Engineer: The target is a nuclear transport factor 2 family protein from Micrococcales, possibly a single domain of it: MTDQREQQAIKAIRAANTAVNTAMVEARIDKLKQLLADDFVLAHITGYEQPKAEWLEEIRTGQMAYHDIRERSVDVQVDGSRALLVARNHVNATIWGSKALWPLRMTTTLAEIDGVWKPTHSRATTF

The starting nanobody, numbered sequentially along the chain: QVQLVESGGGLVQAGGSLRLSCAASGFTFRILIVHWYRQAPGKEREWVAAIISIDDATHYADSVKGRFTISRDNAKNTVYLQMNSLKPEDTAVYYCNVIAYVRGARPYSYWGQGTQVTVSA

Computed backbone of the complex, before any changes:
Amino acid sequence: MTDQREQQAIKAIRAANTAVNTAMVEARIDKLKQLLADDFVLAHITGYEQPKAEWLEEIRTGQMAYHDIRERSVDVQVDGSRALLVARNHVNATIWGSKALWPLRMTTTLAEIDGVWKPTHSRATTF
Amino acid sequence: QVQLVESGGGLVQAGGSLRLSCAASGFTFRILIVHWYRQAPGKEREWVAAIISIDDATHYADSVKGRFTISRDNAKNTVYLQMNSLKPEDTAVYYCNVIAYVRGARPYSYWGQGTQVTVSA
């Protein structure tokens, strides 16, 4: 029975991750603003920690163009109102003017904010 | 601004080796990622290899994996592409692409002029 609430959280967290990936590929900036926590930060494979507003602007202008994201695996751990999601993705993207196919491990923290699970931080590493 | 000078191209027999260099220069910049691309006549530019400066992680296109090695000098600003077991289909102009942080600016992409590699049968 406590497992049922955790399973509902896992389902919602997986859905949030999918919605973010879809919005990235479709360059839906207003959707990304809604889906991400206000203080969201993306840590790139370069180590640069990019604030939400800057990252979304670079998606809007095409400096961060996500052409395709294919999920290989997604693992979720929930601890109360916080969660950790680890996704292994193959990402075809043009990043700061260079197009490549990247095998990225995305390690995302989420928080439940007003009943909605929102990413607060994502870190990209290669695998 | 970042200036890139590629070198090391030339004519080589199939099975031979070449080492390409990409030397970056300029004021107040930090290299984040270096890519090698190549473009054969009449074809689209093709990605070949990458190295990430923070951890030296390397990635290769399937067509060159096991034959090509990307590396960089620890003094930093020079990246190499060692090309072994060369095949005629490796014939192309090879381009260095550098993603760098330049003082006060967001990361940006810089390209070299290219160096010709020709592999004879």

Analyst: All structures and binding outcomes here are computed, and none is measured.

Engineer: Is the H59F/R106H mutant predicted to bind more tightly or more loosely than the starting baseline?

Analyst: Far more loosely. The binder's His59, in CDR2, packs against target Trp102, Pro103 and Thr126, hydrogen-bonding to the threonine, while its Arg106, in CDR3, forms a salt bridge with target Glu58. Phenylalanine cannot hydrogen-bond that way and histidine is mostly uncharged, but the mutant has no reliable pose to show which matters.

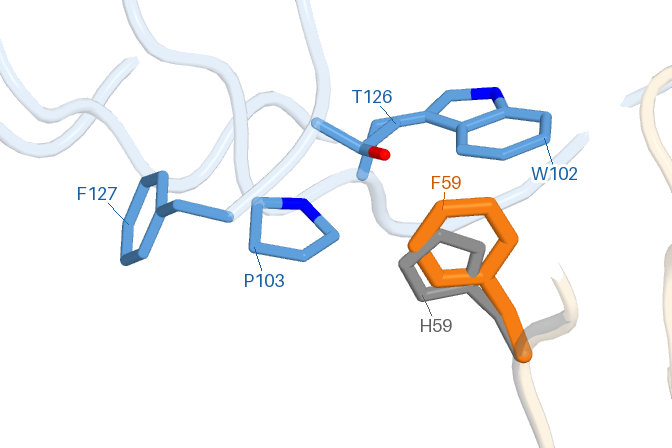
H59F overlaid on the baseline pose, with the old side chain gray, the new one orange, and target Trp102, Pro103, Thr126 and Phe127 blue. Only one of the repeated predictions is pictured each time, with dashes for its possible hydrogen bonds; the text goes by what most predictions agree on, which may be fewer bonds.

Engineer: Would D55N/A105Q be expected to bind less well than the baseline?

Analyst: No, better, and it becomes the baseline. Neither position, in CDR2 and CDR3 respectively, touches the target consistently before or after, so contacts don't explain the gain.

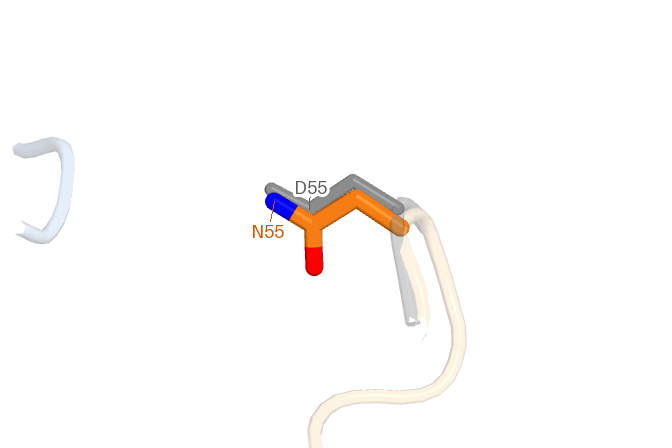
D55N, with no target residue close enough to draw.

Engineer: Does I33L/I54T/S109D impair predicted binding?

Analyst: Yes, and the binder docks differently. Its Ile33, in CDR1, packs against target Ile45, Thr46 and Trp102, whereas leucine only grazes Leu101, Trp102 and Pro103. Binder residue 54 trades light contact around target Thr46 for a brush with Thr126. Residue 109 settles against target Ser98, apparently too little compensation.

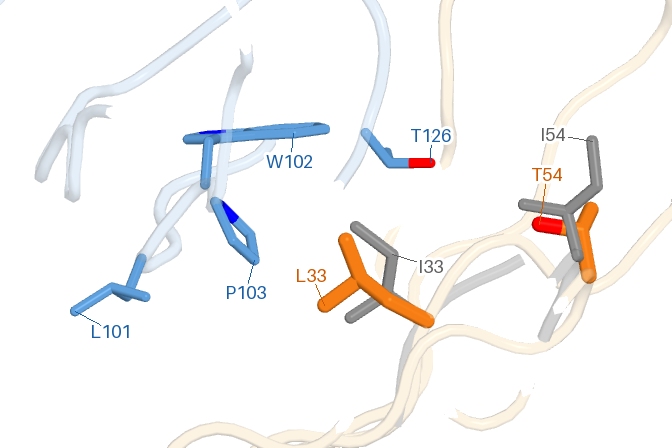
I33L and I54T near target Leu101, Trp102, Pro103 and Thr126, with the old binder overlaid on the new pose.

Engineer: Tell me whether I33L/A57E leaves modelled binding better or worse.

Analyst: Worse. In CDR2, the binder's Glu57 hydrogen-bonds to target Thr126, which alanine hardly reaches. But Leu33 keeps target Thr46 and Trp102 while losing Ile45, and the binder's Ile52 and His59 come off target Trp102 and Pro103, respectively. The lost packing may outweigh the new bond.

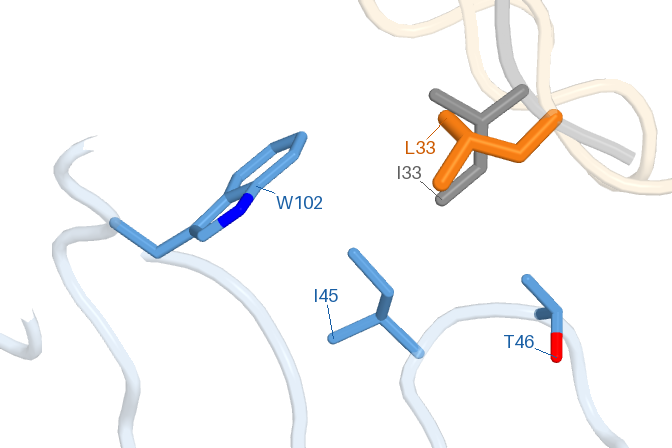
I33L beside target Ile45, Thr46 and Trp102.

Engineer: Is L32Y/I52V/S109V a tighter or looser binder in the predictions?

Analyst: Much looser, with no dependable pose. In the baseline, binder Leu32 rests on target Thr46, Ile52 on target Ile45 and Trp102, and Ser109 skims the target's Trp96 loop. Tyrosine could crowd the first site and valine underfill the second, but the effects can't be separated.

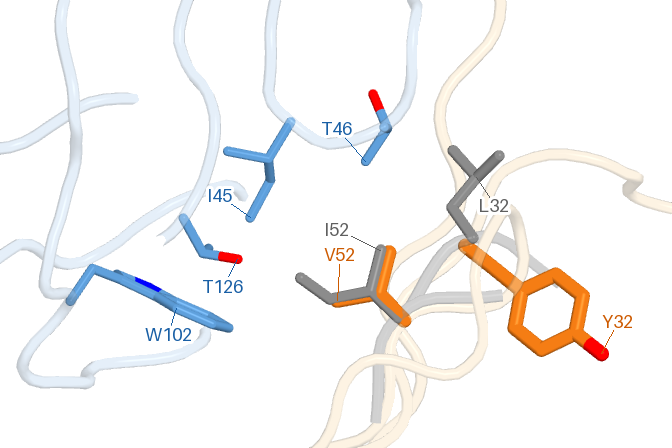
I52V and L32Y overlaid on the baseline pose, near target Ile45, Thr46, Trp102 and Thr126.

Engineer: Would A57E alone bind less well?

Analyst: Yes, far less well, as modelled. A small side chain just touching target Thr126 becomes a long, charged one, and no convincing pose emerges. Glutamate fares less badly alongside Leu33, so its effect seems to depend on the rest of the binder.

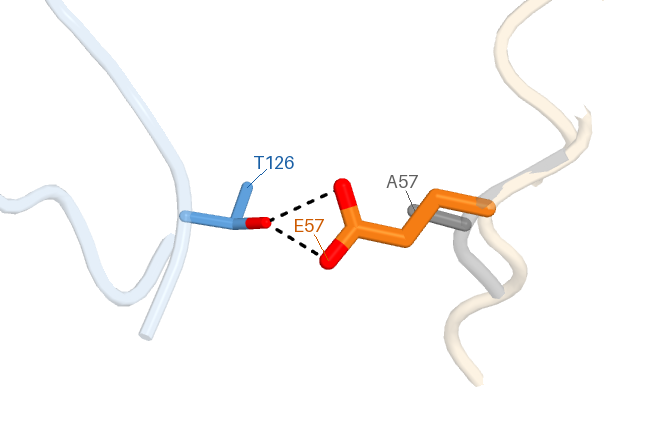
A57E beside target Thr126.

Engineer: Does I33L/A57E/Y101K impair binding?

Analyst: No, it greatly improves predicted binding, and all three substitutions enter the baseline. Leu33 and Glu57 bring the same contact changes as before. In CDR3, where Tyr101 has no lasting contact, Lys101 packs against target Tyr48. The binder's Pro107 joins it there, and Ser109 packs against target Trp96.

Only Y101K separates this from I33L/A57E, so it makes the difference in this background. Lysine's long aliphatic stem suits an aromatic ring, and may help seat the whole loop.

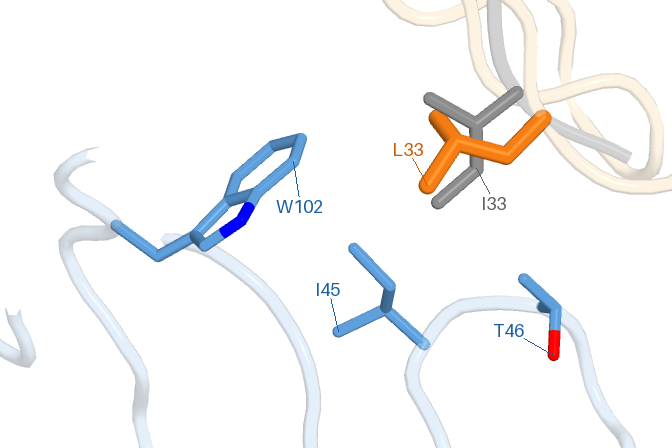
I33L with target Ile45, Thr46 and Trp102.

Engineer: Tell me whether I54G/R106L is predicted to bind better or worse than this baseline.

Analyst: Much worse. The binder's Ile54 now packs against target Thr46; glycine loses that contact, and so does Leu33. Leu106 still lies against target Glu54 but gives up arginine's packing and salt bridge with Glu58. Either loss could be responsible.

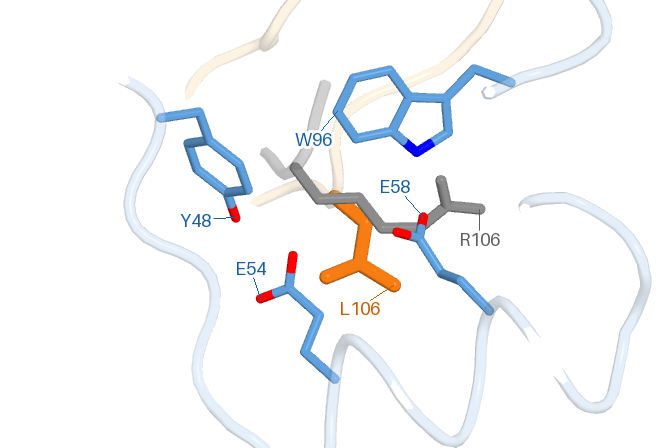
R106L with target Tyr48, Glu54, Glu58 and Trp96.

Engineer: Is I54Y/K101W/S109A tighter or looser?

Analyst: Far looser by prediction, and its placement is uncertain. Bulky rings replace the binder side chains resting on target Thr46 and Tyr48, and may not fit. Alanine also removes the hydroxyl of Ser109, a residue that hydrogen-bonds to the backbone of target Trp96.

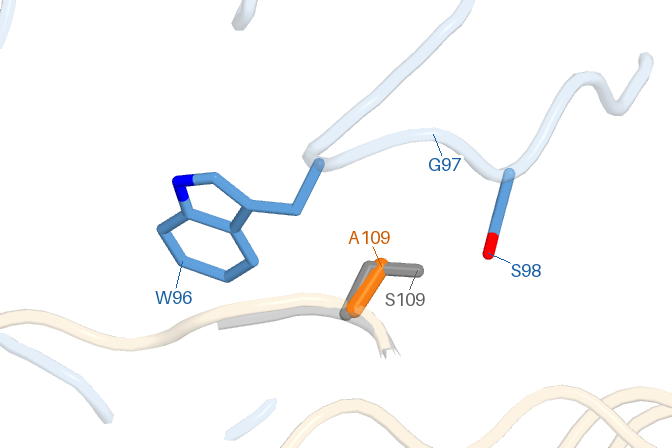
S109A near target Trp96, Gly97 and Ser98.

Engineer: Would E57Y be expected to bind less well?

Analyst: Yes, by a wide margin. Tyrosine replaces glutamate's hydrogen bond to target Thr126 with packing on Trp102 and Thr126 and a bond to the Phe127 backbone. Binder His59 leaves Thr126 and bonds to the backbone of target Leu101. Displacing that histidine may be costly, though the new contacts alone would not suggest such a drop.

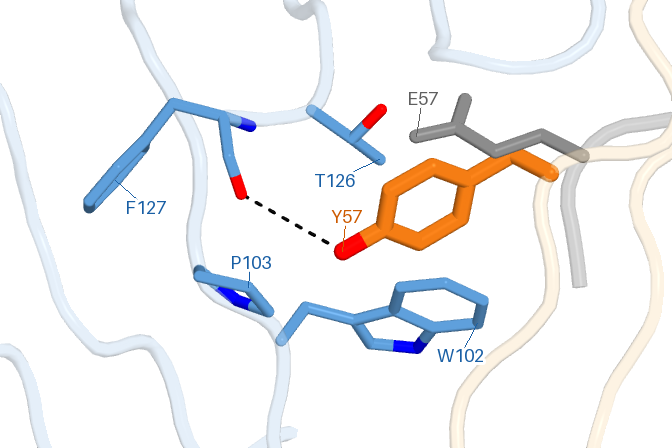
E57Y with target Trp102, Pro103, Thr126 and Phe127.

Engineer: Does L33D/I52E/K101M impair modelled binding?

Analyst: Yes, severely, leaving no credible pose. Carboxylates replace the binder's hydrophobic contacts with target Ile45, Thr46 and Trp102, and burying unpaired charges is usually expensive. Methionine also removes the positive charge beside target Tyr48, so the cause remains open.

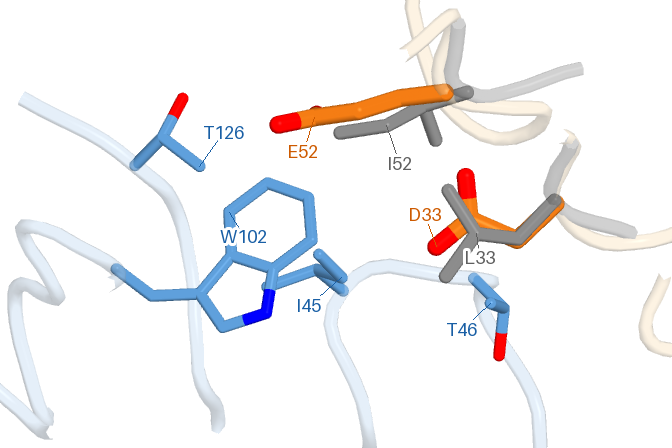
I52E and L33D overlaid on the baseline pose, near target Ile45, Thr46, Trp102 and Thr126.

Engineer: Tell me whether E57N/P107A/S109N comes out better or worse.

Analyst: Predicted binding is much worse. Binder Asn57 scarcely reaches target Thr126. Ala107 keeps target Trp96 and makes a backbone hydrogen bond to Gln63, but loses Tyr48. Asn109 retains the bond to Trp96 without the packing.

Elsewhere, the binder's Leu33 and Ile54 leave target Thr46, and Arg106 leaves target Glu54. Binder Lys101 gains salt bridges to target Glu54 and Glu58, and Leu32 reaches Trp96, yet these apparently cannot replace the lost packing.

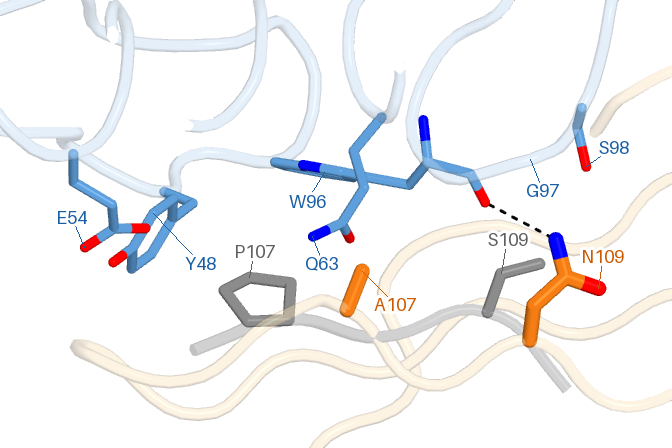
S109N and P107A with target Tyr48, Glu54, Gln63, Trp96 and Ser98.

Engineer: Is S109G predicted to be tighter or looser?

Analyst: Tighter, so it joins the baseline. Glycine gives up serine's hydrogen bond and most of its contact with target Trp96, and framework Trp47 comes off target Ala100. Those losses don't explain an improvement. Glycine's backbone freedom might let CDR3 sit with less strain.

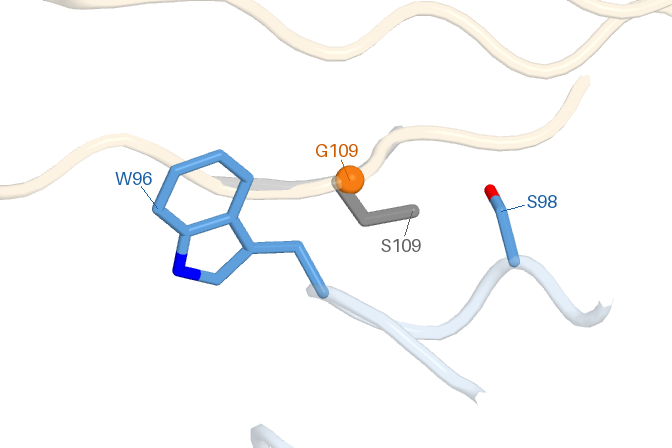
S109G beside target Trp96 and Ser98.

Engineer: Would P107E bind less well than the updated baseline?

Analyst: Yes, the computed drop is large. The binder's Pro107 packs against target Tyr48 and Trp96, which glutamate merely brushes, and the pose shifts. Binder Leu33 swaps target Trp102 for Ile45, His35 and Tyr37 leave target Ser98, and Tyr37 picks up target Ala100 and the Leu101 backbone. Proline's rigid, nonpolar ring probably suits those aromatics while bracing the loop.

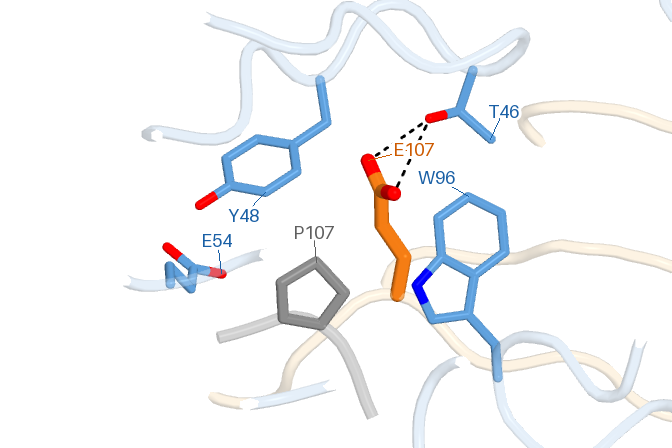
P107E with target Thr46, Tyr48, Glu54 and Trp96.

Engineer: Does E57N/R106D impair predicted binding?

Analyst: Yes, greatly. The shorter Asn57 loses the hydrogen bond and most of the packing with target Thr126. Binder Arg106 lies against target Glu54 in the baseline; aspartate keeps that contact but puts negative charge near both Glu54 and Glu58. Repulsion is plausible, though neither substitution is isolated.

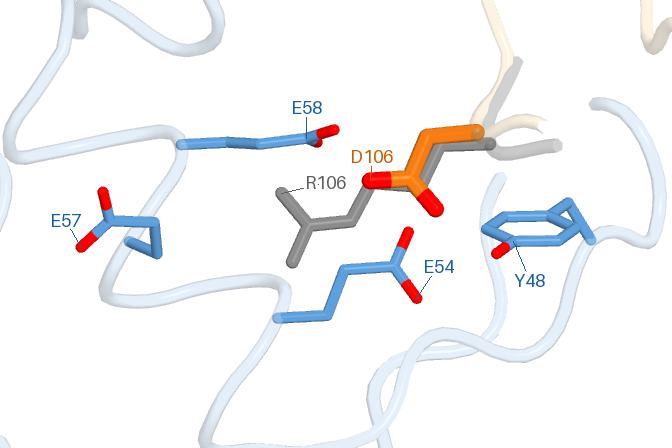
R106D with the target's Tyr48, Glu54, Glu57 and Glu58.

Engineer: Tell me whether L33I/I52V/E57A is expected to bind better or worse.

Analyst: Far worse, without a trustworthy pose. It restores the starting residues at binder positions 33 and 57, giving up glutamate's hold on target Thr126, and shortens the side chain on target Ile45. Both mutants carrying I52V fare badly, but always with other substitutions.

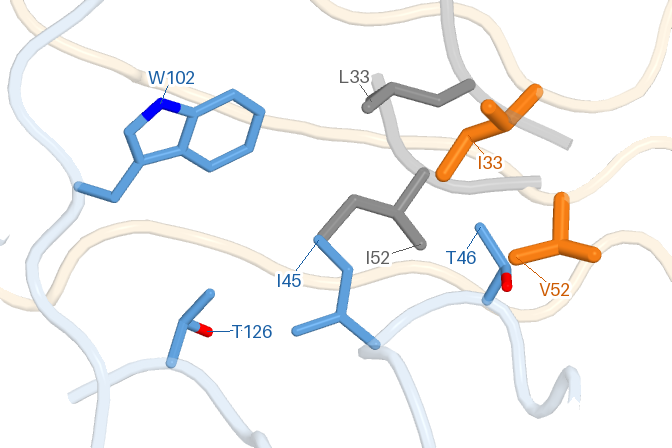
L33I and I52V overlaid on the baseline pose, near target Ile45, Thr46, Trp102 and Thr126.

Engineer: Which design is best overall?

Analyst: The one carrying I33L/D55N/A57E/Y101K/A105Q/S109G, with a confidently modelled interface and far better predicted binding than the start: QVQLVESGGGLVQAGGSLRLSCAASGFTFRILLVHWYRQAPGKEREWVAAIISINDETHYADSVKGRFTISRDNAKNTVYLQMNSLKPEDTAVYYCNVIAKVRGQRPYGYWGQGTQVTVSA

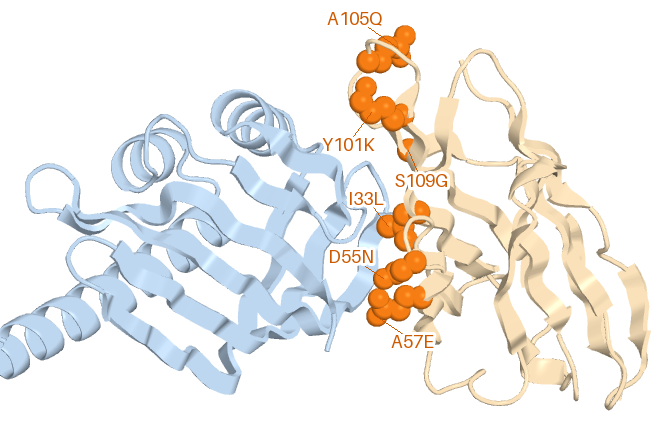
The final complex, with the target pale blue, the binder pale orange, and side chains that differ from the start as orange spheres.

Engineer: What does this target want from a binder?

Analyst: The predictions favor aliphatic side chains at binder positions 32, 33, 52 and 54, covering target Ile45, Thr46 and one side of Trp102. Binder His35 and His59 also pack on Trp102, while His59 and Glu57 engage target Thr126. That glutamate appears in an improved design only with Leu33 and Lys101. The binder's Tyr37 and Asn97, unchanged throughout, hydrogen-bond to the target's Lys99 backbone and Ser98, respectively.

In CDR3, the models favor lysine at 101 against target Tyr48, proline at 107 against Tyr48 and Trp96, isoleucine at 99 on Trp96, and glycine at 109. Arginine at 106 suits the acidic target helix, although in the final model it packs on Glu54 without its earlier salt bridge to Glu58.

The clearest things to avoid are tyrosine at binder position 57 and glutamate at 107. Evidence from combined substitutions also argues against acids at 33, 52 or 106, and against shrinking or enlarging the side chains on target Ile45 and Thr46. An added hydrogen bond or salt bridge does not by itself improve predicted binding, especially when nonpolar packing is lost.